# Stepwise changes to a nanobody designed against Phi92_gp024

Target, Phi92_gp024: MYKLYKGKDKFTGNTSGFYVTPRGVAVFDWIPGTPDREMISLVKLSEQEYTYGDITTFYSRAENPKLIAEWE

Starting nanobody, numbered sequentially along its chain: EVQLVESGGGLVQPGGSLRLSCAASGSGFDIVVSAWYRQAPGKGRELVAGINAGGSTHYADSVKGRFTISRDNAKNTLYLQMNSLRPEDTAVYYCAFFVKRGGSYYLSTYWGQGTLVTVSS

Backbone model:
């Protein structure tokens, strides 16, 4: 199960994406003005290039995360 | 520090072509995704094309078949070849690099200043 969240990043104070996967969590800046559909496409394009942190990274950094998309 | 410099914008007639370049400088980072965005007057910024480190690409439906994204790894330069240009392609074009440093799970985004493309008779 793969999930993409959008939310405030407690560490930076900015809007970030949180890509939650079986391998862990990748965190990235949410690009201003980018539609959710296009961010999903960029995440899938980058899948094999991410470095993944522990799942606790999502719990500690994300404030009020909103699920944007999920897939298998 | 990562710095991005775009070039290649200009005025072109409908049906014409332009090639945009985005040169990246700096060290200590790995590029995960490079992308071109554009913003027309009075509109939001939209994704045009992206390319990952392995060379896989993505294009917005509105440019598919007309635009080609590519990069030169030796020069750390991102390109956008724009063919069959239309008036609706008129926009400021921005390059964006999503980079990681070391083994970090966090990707930072860097933007260029933008280069204007005007497609008009």
């Amino acid at each position: 199960m793969y999930k993409l969240y959008k939310g405030k990043d407690k560490f930076t104070g900015n809007t970030s994406g949180f890509y939650v996967t079986p391998r862990g969590v990748a965190v990235f800046d949410w690009i201003p003005g980018t539609p959710d559909r296009e961010m999903i496409s960029l995440v899938k394009l980058s899948e094999q290039e991410y470095t993944y942190g522990d799942i606790t990274t999502f719990y500690s950094r994300a404030e009020n995360p909103k699920l944007i998309a999920e897939w298998e | 520090e990562v710095q991005l410099v775009e070039s290649g914008g200009g005025l072109v007639q409908p049906g014409g072509s332009l090639r945009l370049s985005c040169a990246a400088s700096g060290s200590g980072f790995d590029i995960v995704v490079s992308a071109w965005y554009r913003q027309a007057p009075g509109k939001g910024r939209e994704l045009v094309a992206g390319i990952n480190a392995g060379g896989s690409t993505h294009y917005a439906d509105s440019v598919k078949g007309r635009f080609t994204i590519s990069r030169d790894n030796a020069k750390n330069t991102l390109y956008l070849q724009m063919n069959s240009l239309r008036p609706e392609d008129t926009a400021v074009y921005y390059c964006a690099f999503f980079v990681k440093r070391g083994g970090s799970y966090y990707l930072s985004t860097y933007w260029g200043q933008g280069t204007l493309v005007t497609v008009s008779s």

All structures and binding outcomes here are computed predictions, and none comes from a measurement.

## 1. V32L and I51A

Binder Val32 in CDR1 rests against target Glu49, while binder Ile51 in CDR2 grazes target Leu45. Together, V32L and I51A are predicted to weaken binding, so the starting design remains the incumbent. The mutant has no reliable modelled placement, which leaves the cause open.

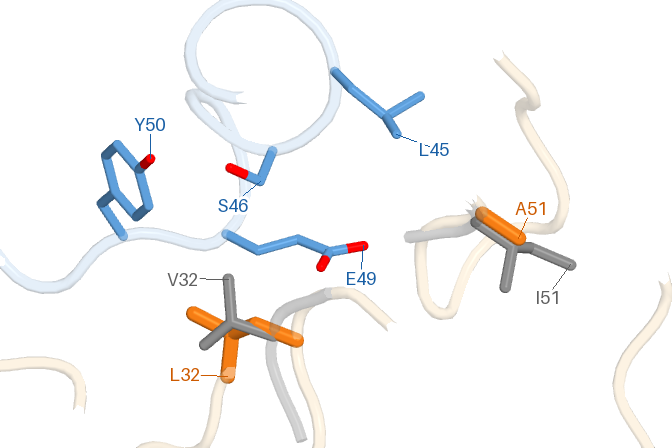
V32L and I51A near target Leu45 and Glu49, with old side chains gray, new ones orange and target residues blue. Throughout, dashed lines are the polar contacts of just the one model drawn; the discussion ignores those that don't recur across predictions.

## 2. Y105S and Y106F

In CDR3, binder Tyr105 pairs backbones with target Val27, packs against Val27, Tyr52, Gly53 and Thr57, and hydrogen-bonds to Arg61. Binder Tyr106 contacts target Val27 and hydrogen-bonds to Asp29. With Y105S and Y106F, predicted affinity falls and the incumbent stays. No dependable complex emerges, but serine is plausibly too small to replace the ring at 105.

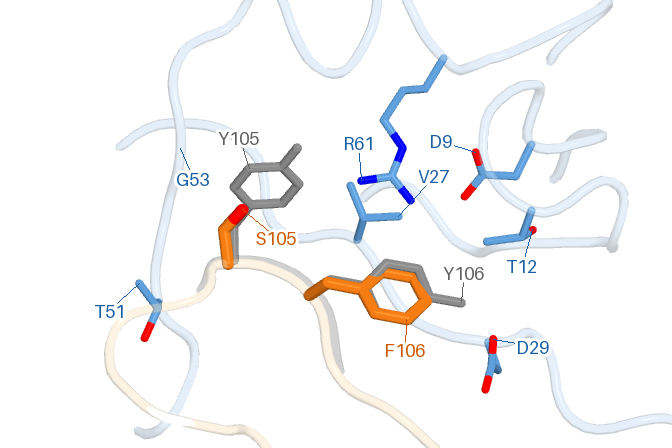
Y105S and Y106F beside target Val27, Asp29, Gly53 and Arg61.

## 3. G103T and Y105F

G103T adds a side chain where the binder skims target Thr51, and Y105F removes the hydroxyl from the ring beside target Arg61. Predicted binding is essentially unchanged, and neither change is kept. Binder Thr103 remains peripheral. Binder Phe105 preserves the packing and backbone pairing and lies against target Arg61, although binder Thr109 loses its backbone bond to target Asp29. The ring at 105 seems to matter more than its hydroxyl.

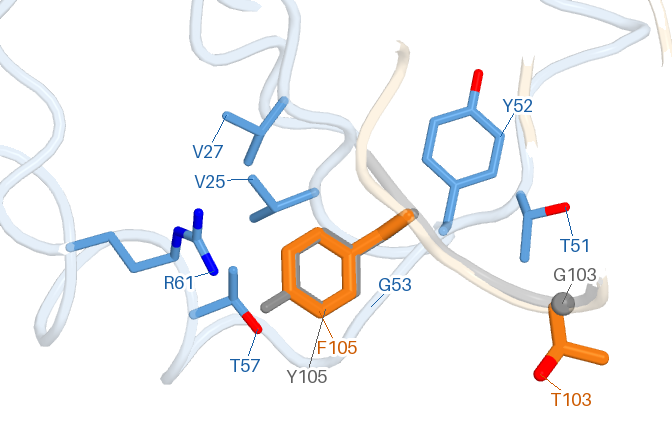
G103T and Y105F with target Val27, Thr51, Tyr52 and Arg61.

## 4. K100P

Binder Lys100 in CDR3 hydrogen-bonds to target Thr51 and the backbone of target Glu49. The K100P mutant comes out behind in the prediction and is dropped. Its position on the target is uncertain. Proline cannot donate hydrogen bonds and also restricts the loop backbone, and either effect could be responsible.

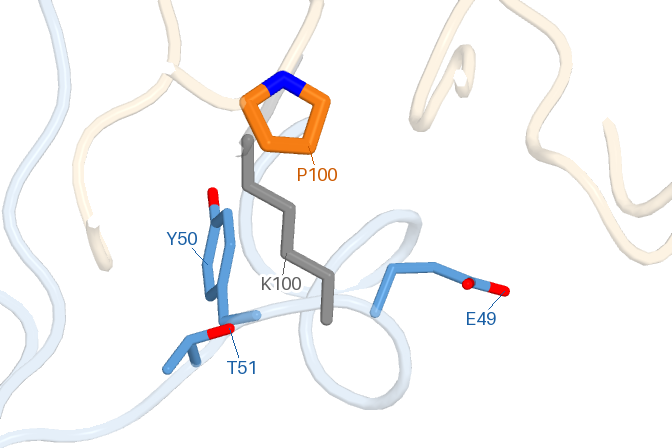
K100P next to target Glu49, Tyr50 and Thr51.

## 5. N52D and Y106I

Binder Asn52 in CDR2 touches target Leu45 and hydrogen-bonds to its backbone, while binder Tyr106 engages target Val27 and Asp29. By the model, N52D with Y106I is less likely to bind, so the incumbent stands. No new contacts can be trusted. Aspartate may sit poorly beside a backbone carbonyl, and isoleucine has no hydroxyl to offer target Asp29, but these effects cannot be separated.

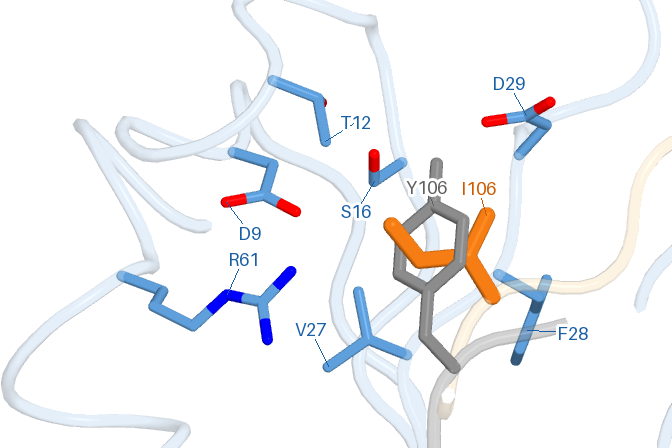
Y106I among target Thr12, Val27 and Asp29.

## 6. N52G

N52G removes the binder side chain that packs and hydrogen-bonds at target Leu45. Predicted affinity rises, and this mutant becomes the incumbent. Binder Gly52 only brushes target Leu45 and Ser46, but the backbones of binder Val32 and Ala53 now hydrogen-bond to that serine. Binder Val32 also shifts from target Glu49 to Tyr50, while binder Val33 leaves target Ser46 and binder Thr109 loses its bond to target Asp29. Glycine probably lets CDR1 and CDR2 settle against the target helix, outweighing the lost contacts.

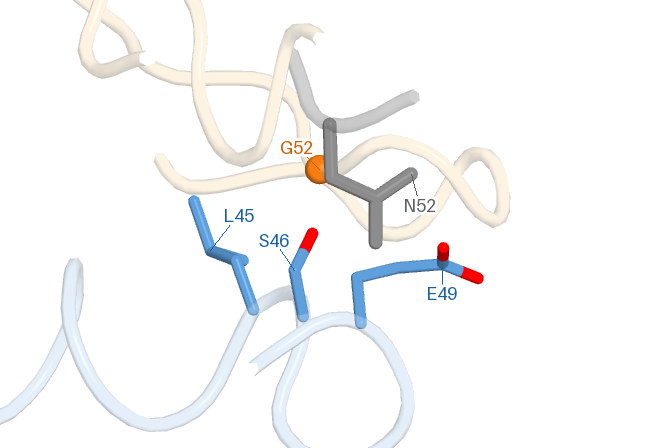
N52G facing target Leu45, Ser46 and Glu49.

## 7. K100R and L107F

Binder Lys100 bonds to target Glu49 and Thr51. Binder Leu107 in CDR3 pairs backbones with target Val27 and nestles against Phe28 and Tyr50. K100R with L107F is predicted to weaken binding greatly, and both are discarded. The model finds no convincing arrangement, perhaps because one or both larger side chains crowd the interface.

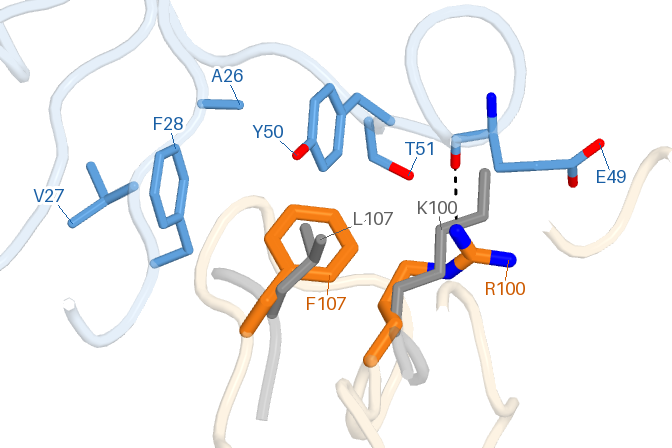
K100R and L107F near target Phe28, Glu49, Tyr50 and Thr51.

## 8. A53G and L107Y

Binder Ala53 bonds through its backbone to target Ser46 and touches Glu49, while binder Leu107 meets target Phe28 and Tyr50. Changed to glycine and tyrosine, respectively, they leave the mutant behind the incumbent in the prediction. Binder Tyr107 adds contact with target Ala26 and hydrogen bonds to Asp29 and Thr51. However, binder Gly53 loses the bond to target Ser46, and binder Val32 and Tyr105 lose packing with target Tyr50 and Arg61, respectively. These losses may outweigh the gains.

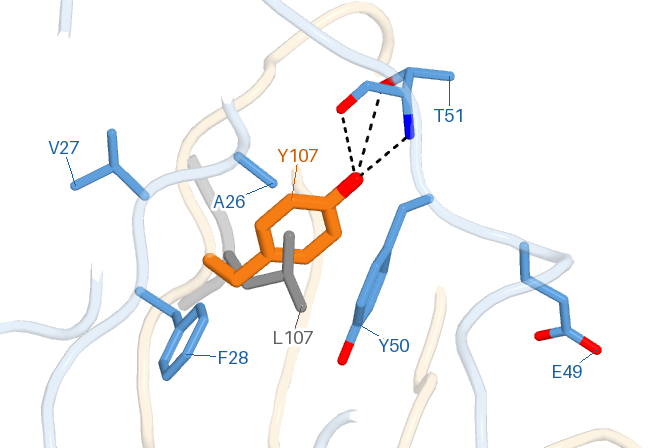
L107Y with target Ala26, Phe28, Tyr50 and Thr51.

## 9. L107F

L107F alone replaces the binder leucine lying against target Phe28 and Tyr50. Predicted affinity falls sharply, and leucine is retained. No credible complex is available to inspect, but this single change suggests that a rigid ring fits here less well than a smaller, branched side chain.

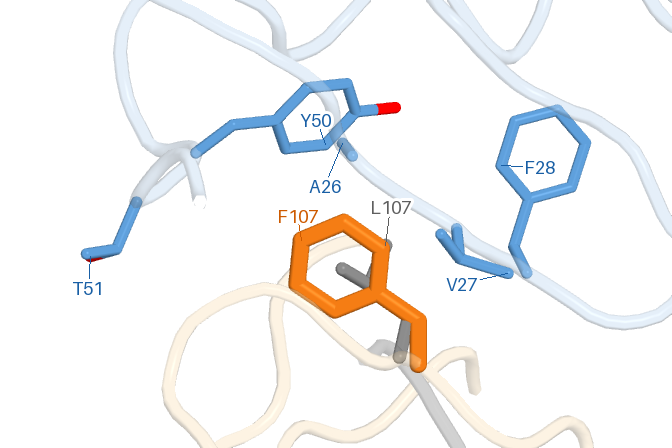
L107F beside target Val27, Phe28 and Tyr50.

## 10. F98Y and T109S

In CDR3, binder Phe98 contacts target Ile31 and Met39, and binder Thr109 scarcely reaches target Asp29. The mutant carrying F98Y and T109S comes out ahead in the prediction and becomes the incumbent. Binder Tyr98 extends its packing to target Phe28 and Asp29 and hydrogen-bonds to the Asp29 and Ile31 backbones. Binder Ser109 fits against target Asp29 and Ile31. Elsewhere, binder Leu107 gains backbone pairing with target Asp29, and framework Tyr37 reaches target Thr34. The two changes together appear to seat CDR3 more closely along the target strand.

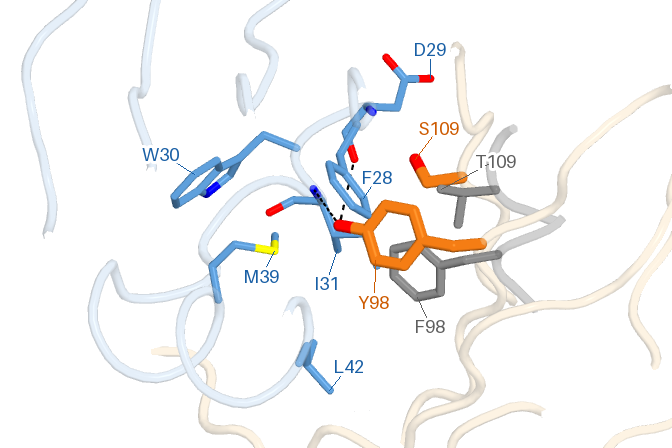
F98Y and T109S around target Phe28, Asp29, Ile31 and Met39.

## 11. K100R and L107F

K100R and L107F now enter the updated incumbent, where binder Lys100 still bonds to target Glu49 and Thr51, and binder Leu107 still meets target Phe28 and Tyr50. The mutant is less likely to bind, by the model, and is set aside. Binder Arg100 keeps the target Glu49 bond but merely rests against Thr51, while binder Phe107 adds target Ala26. Despite new contacts from binder Val33 and Ser104, binder Tyr98 loses its bond to target Ile31 and binder Ser109 its packing with target Asp29. Extra bulk may be displacing CDR3.

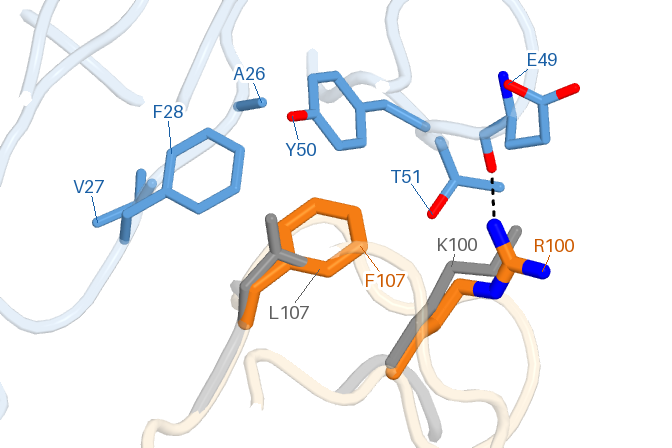
K100R and L107F with target Ala26, Phe28, Glu49 and Thr51.

## 12. A53L and L107K

A53L enlarges the binder residue at target Ser46 and Glu49, and L107K puts a charge where leucine meets target Phe28 and Tyr50. The pair is predicted to weaken binding and is not adopted. Both positions keep their contacts, and binder Lys107 adds a bond to the target Thr51 backbone. Binder Val33 gains packing, but binder Tyr98, Lys100 and Ser109 each lose an interaction. Burying a charge against aromatic rings may be costly, although A53L could also contribute.

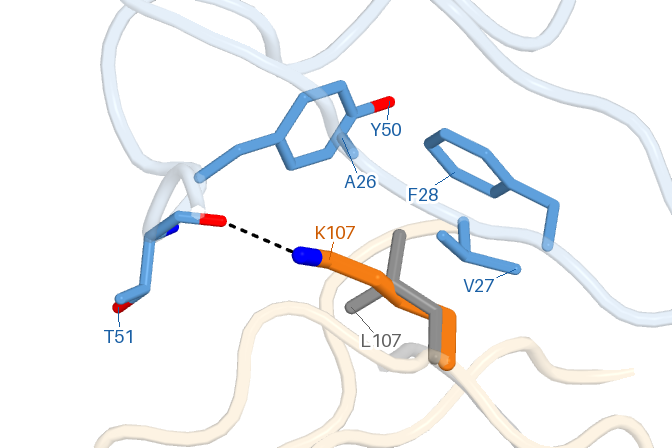
L107K near target Phe28, Tyr50 and Thr51.

## 13. A53Y and L107K

L107K, at target Phe28 and Tyr50, is now paired with A53Y, at target Ser46 and Glu49. This mutant lands far behind the incumbent in the prediction, with no trustworthy binding geometry. It differs from the preceding mutant only at binder position 53, suggesting that a large ring is harder to accommodate beside the helix.

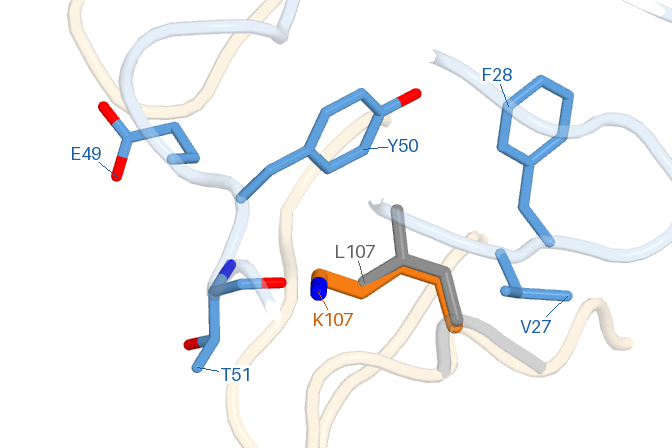
L107K alongside target Phe28, Glu49 and Tyr50.

## 14. Y98L and Y106F

Binder Tyr98 contacts target Phe28, Asp29, Ile31 and Met39, and binder Tyr106 contacts target Thr12, Val27 and Asp29. Y98L with Y106F leaves predicted affinity about level, so the incumbent stays. Binder Leu98 retains target Phe28 and Ile31, and binder Phe106 retains target Thr12 and Val27. The hydrogen bonds from both tyrosines disappear, which suggests that nonpolar packing does much of the work here.

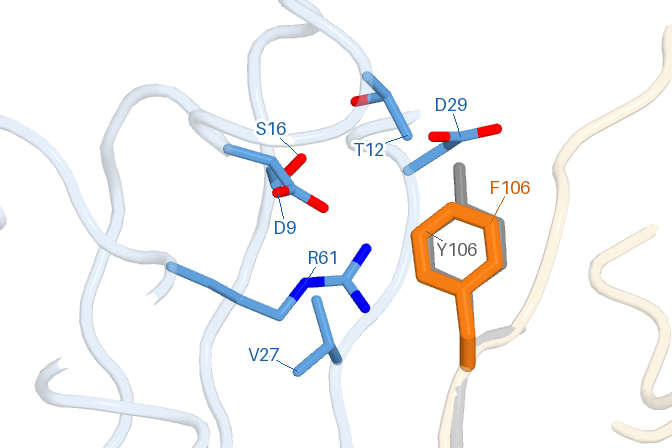
Y106F next to target Thr12, Val27 and Asp29.

## 15. A53T and T57V

In CDR2, binder Ala53 touches target Glu49 and bonds to Ser46, while binder Thr57 lies at the fringe of target Leu45. A53T and T57V are predicted to strengthen binding, and both are carried forward. Binder Thr53 keeps only the backbone bond to target Ser46, binder Val57 stays marginal, and binder Tyr98 loses its bond to target Ile31. These contacts do not explain the gain.

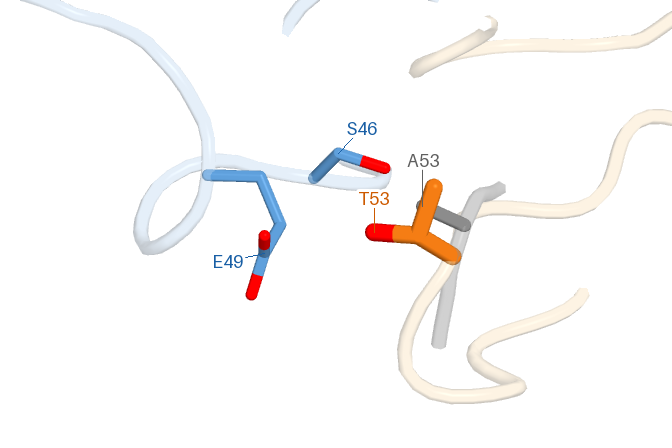
A53T beside target Ser46 and Glu49.

## 16. V32W and S56L

Binder Val32 leans on target Tyr50 and bonds through its backbone to Ser46, whereas binder Ser56 hardly contacts target Leu45. With V32W and S56L, the nanobody is much less likely to bind, by the model, and the incumbent holds. The complex is poorly defined, but tryptophan plausibly overfills the space that valine occupies.

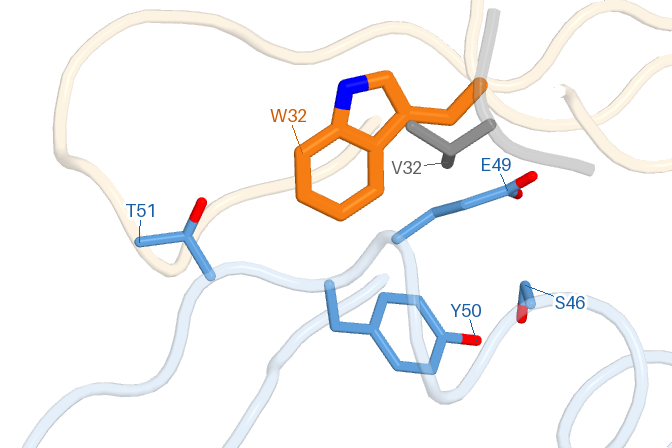
V32W near target Ser46, Glu49 and Tyr50.

## 17. V32Y and G52P

V32Y enlarges the same binder residue at target Ser46 and Tyr50, and G52P replaces the glycine skirting target Leu45 and Ser46. Predicted affinity falls steeply, so neither is kept. The model cannot place this mutant reliably. Bulk at 32, rigidity at 52, or both may prevent a close approach to the helix.

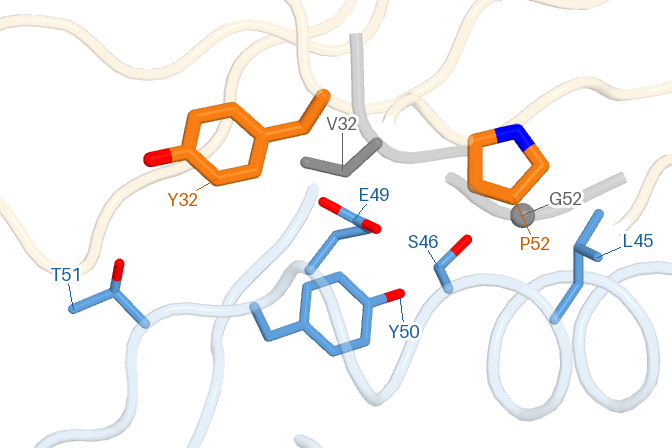
V32Y and G52P facing target Leu45, Ser46 and Tyr50.

## 18. A35F and Y98W

Binder Ala35 in CDR1 only just reaches target Leu42, and binder Tyr98 lies against target Phe28, Asp29, Ile31 and Met39. A35F with Y98W comes out ahead in the prediction and becomes the incumbent. Binder Phe35 covers target Ile31 and Leu42. Binder Trp98 contacts target Phe28, Ile31, Met39 and now Val43, while still bonding to the Asp29 backbone. Binder His58 gains target Leu42, although binder Tyr106 and Ser109 shed some packing. The larger rings probably fill this hydrophobic patch more completely, but neither change is tested alone.

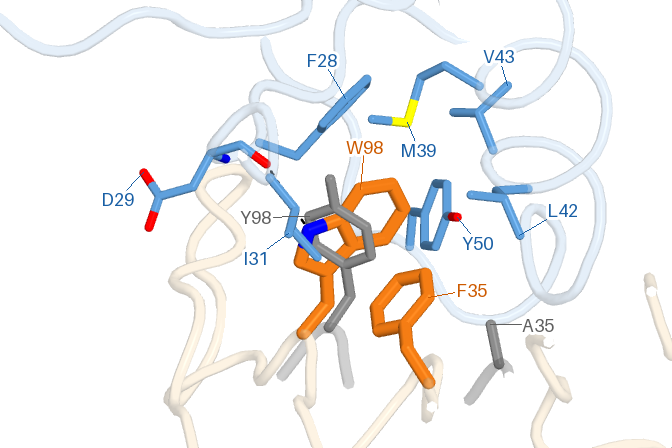
A35F and Y98W among target Phe28, Ile31, Met39, Leu42 and Val43.

## What the predictions favor

The best design carries A35F, N52G, A53T, T57V, F98W and T109S, and it comes out far ahead of the starting nanobody in the prediction, with a confidently modelled interface.

Final sequence: EVQLVESGGGLVQPGGSLRLSCAASGSGFDIVVSFWYRQAPGKGRELVAGIGTGGSVHYADSVKGRFTISRDNAKNTLYLQMNSLRPEDTAVYYCAFWVKRGGSYYLSSYWGQGTLVTVSS

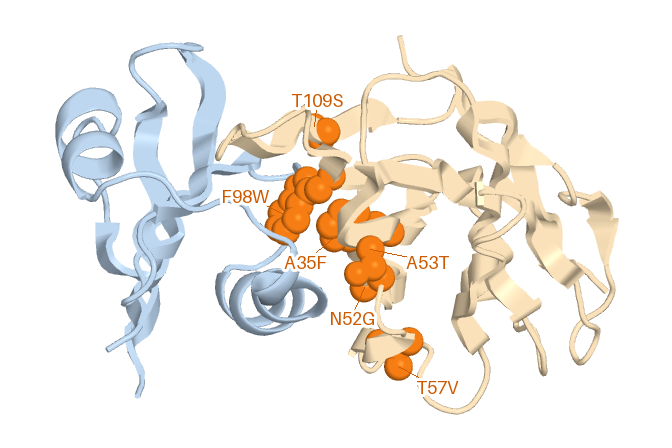
The whole final complex, with the target pale blue, the binder pale orange and side chains that differ from the start as orange spheres.

The predictions favor a CDR3 that pairs its backbone with the target strand at Val27 and Asp29, through binder positions 105 and 107. Position 105 appears to need an aromatic ring, and both 105 and 106 seem to tolerate loss of the hydroxyl. Leucine is preferred at 107, against target Phe28 and Tyr50, and lysine at 100, bonding to the target Glu49 backbone.

The target's hydrophobic patch around Ile31, Met39, Leu42 and Val43 is where added bulk is favored, as binder Phe35 and Trp98 together, flanked by framework Tyr37, Leu47 and Trp111. Near target Ser46, the model instead prefers compact binder residues: Val32, Gly52 and Thr53, with the backbones of 32 and 53 supplying hydrogen bonds. Binder His58 holds the helical face from target Glu38 to Leu45.

The predictions disfavor proline at binder position 100 and phenylalanine at 107. On the less direct evidence of paired changes, they also disfavor larger residues at 32, bulky ones at 53, aspartate or proline at 52, loss of the ring at 105 or 106, and tyrosine or lysine at 107.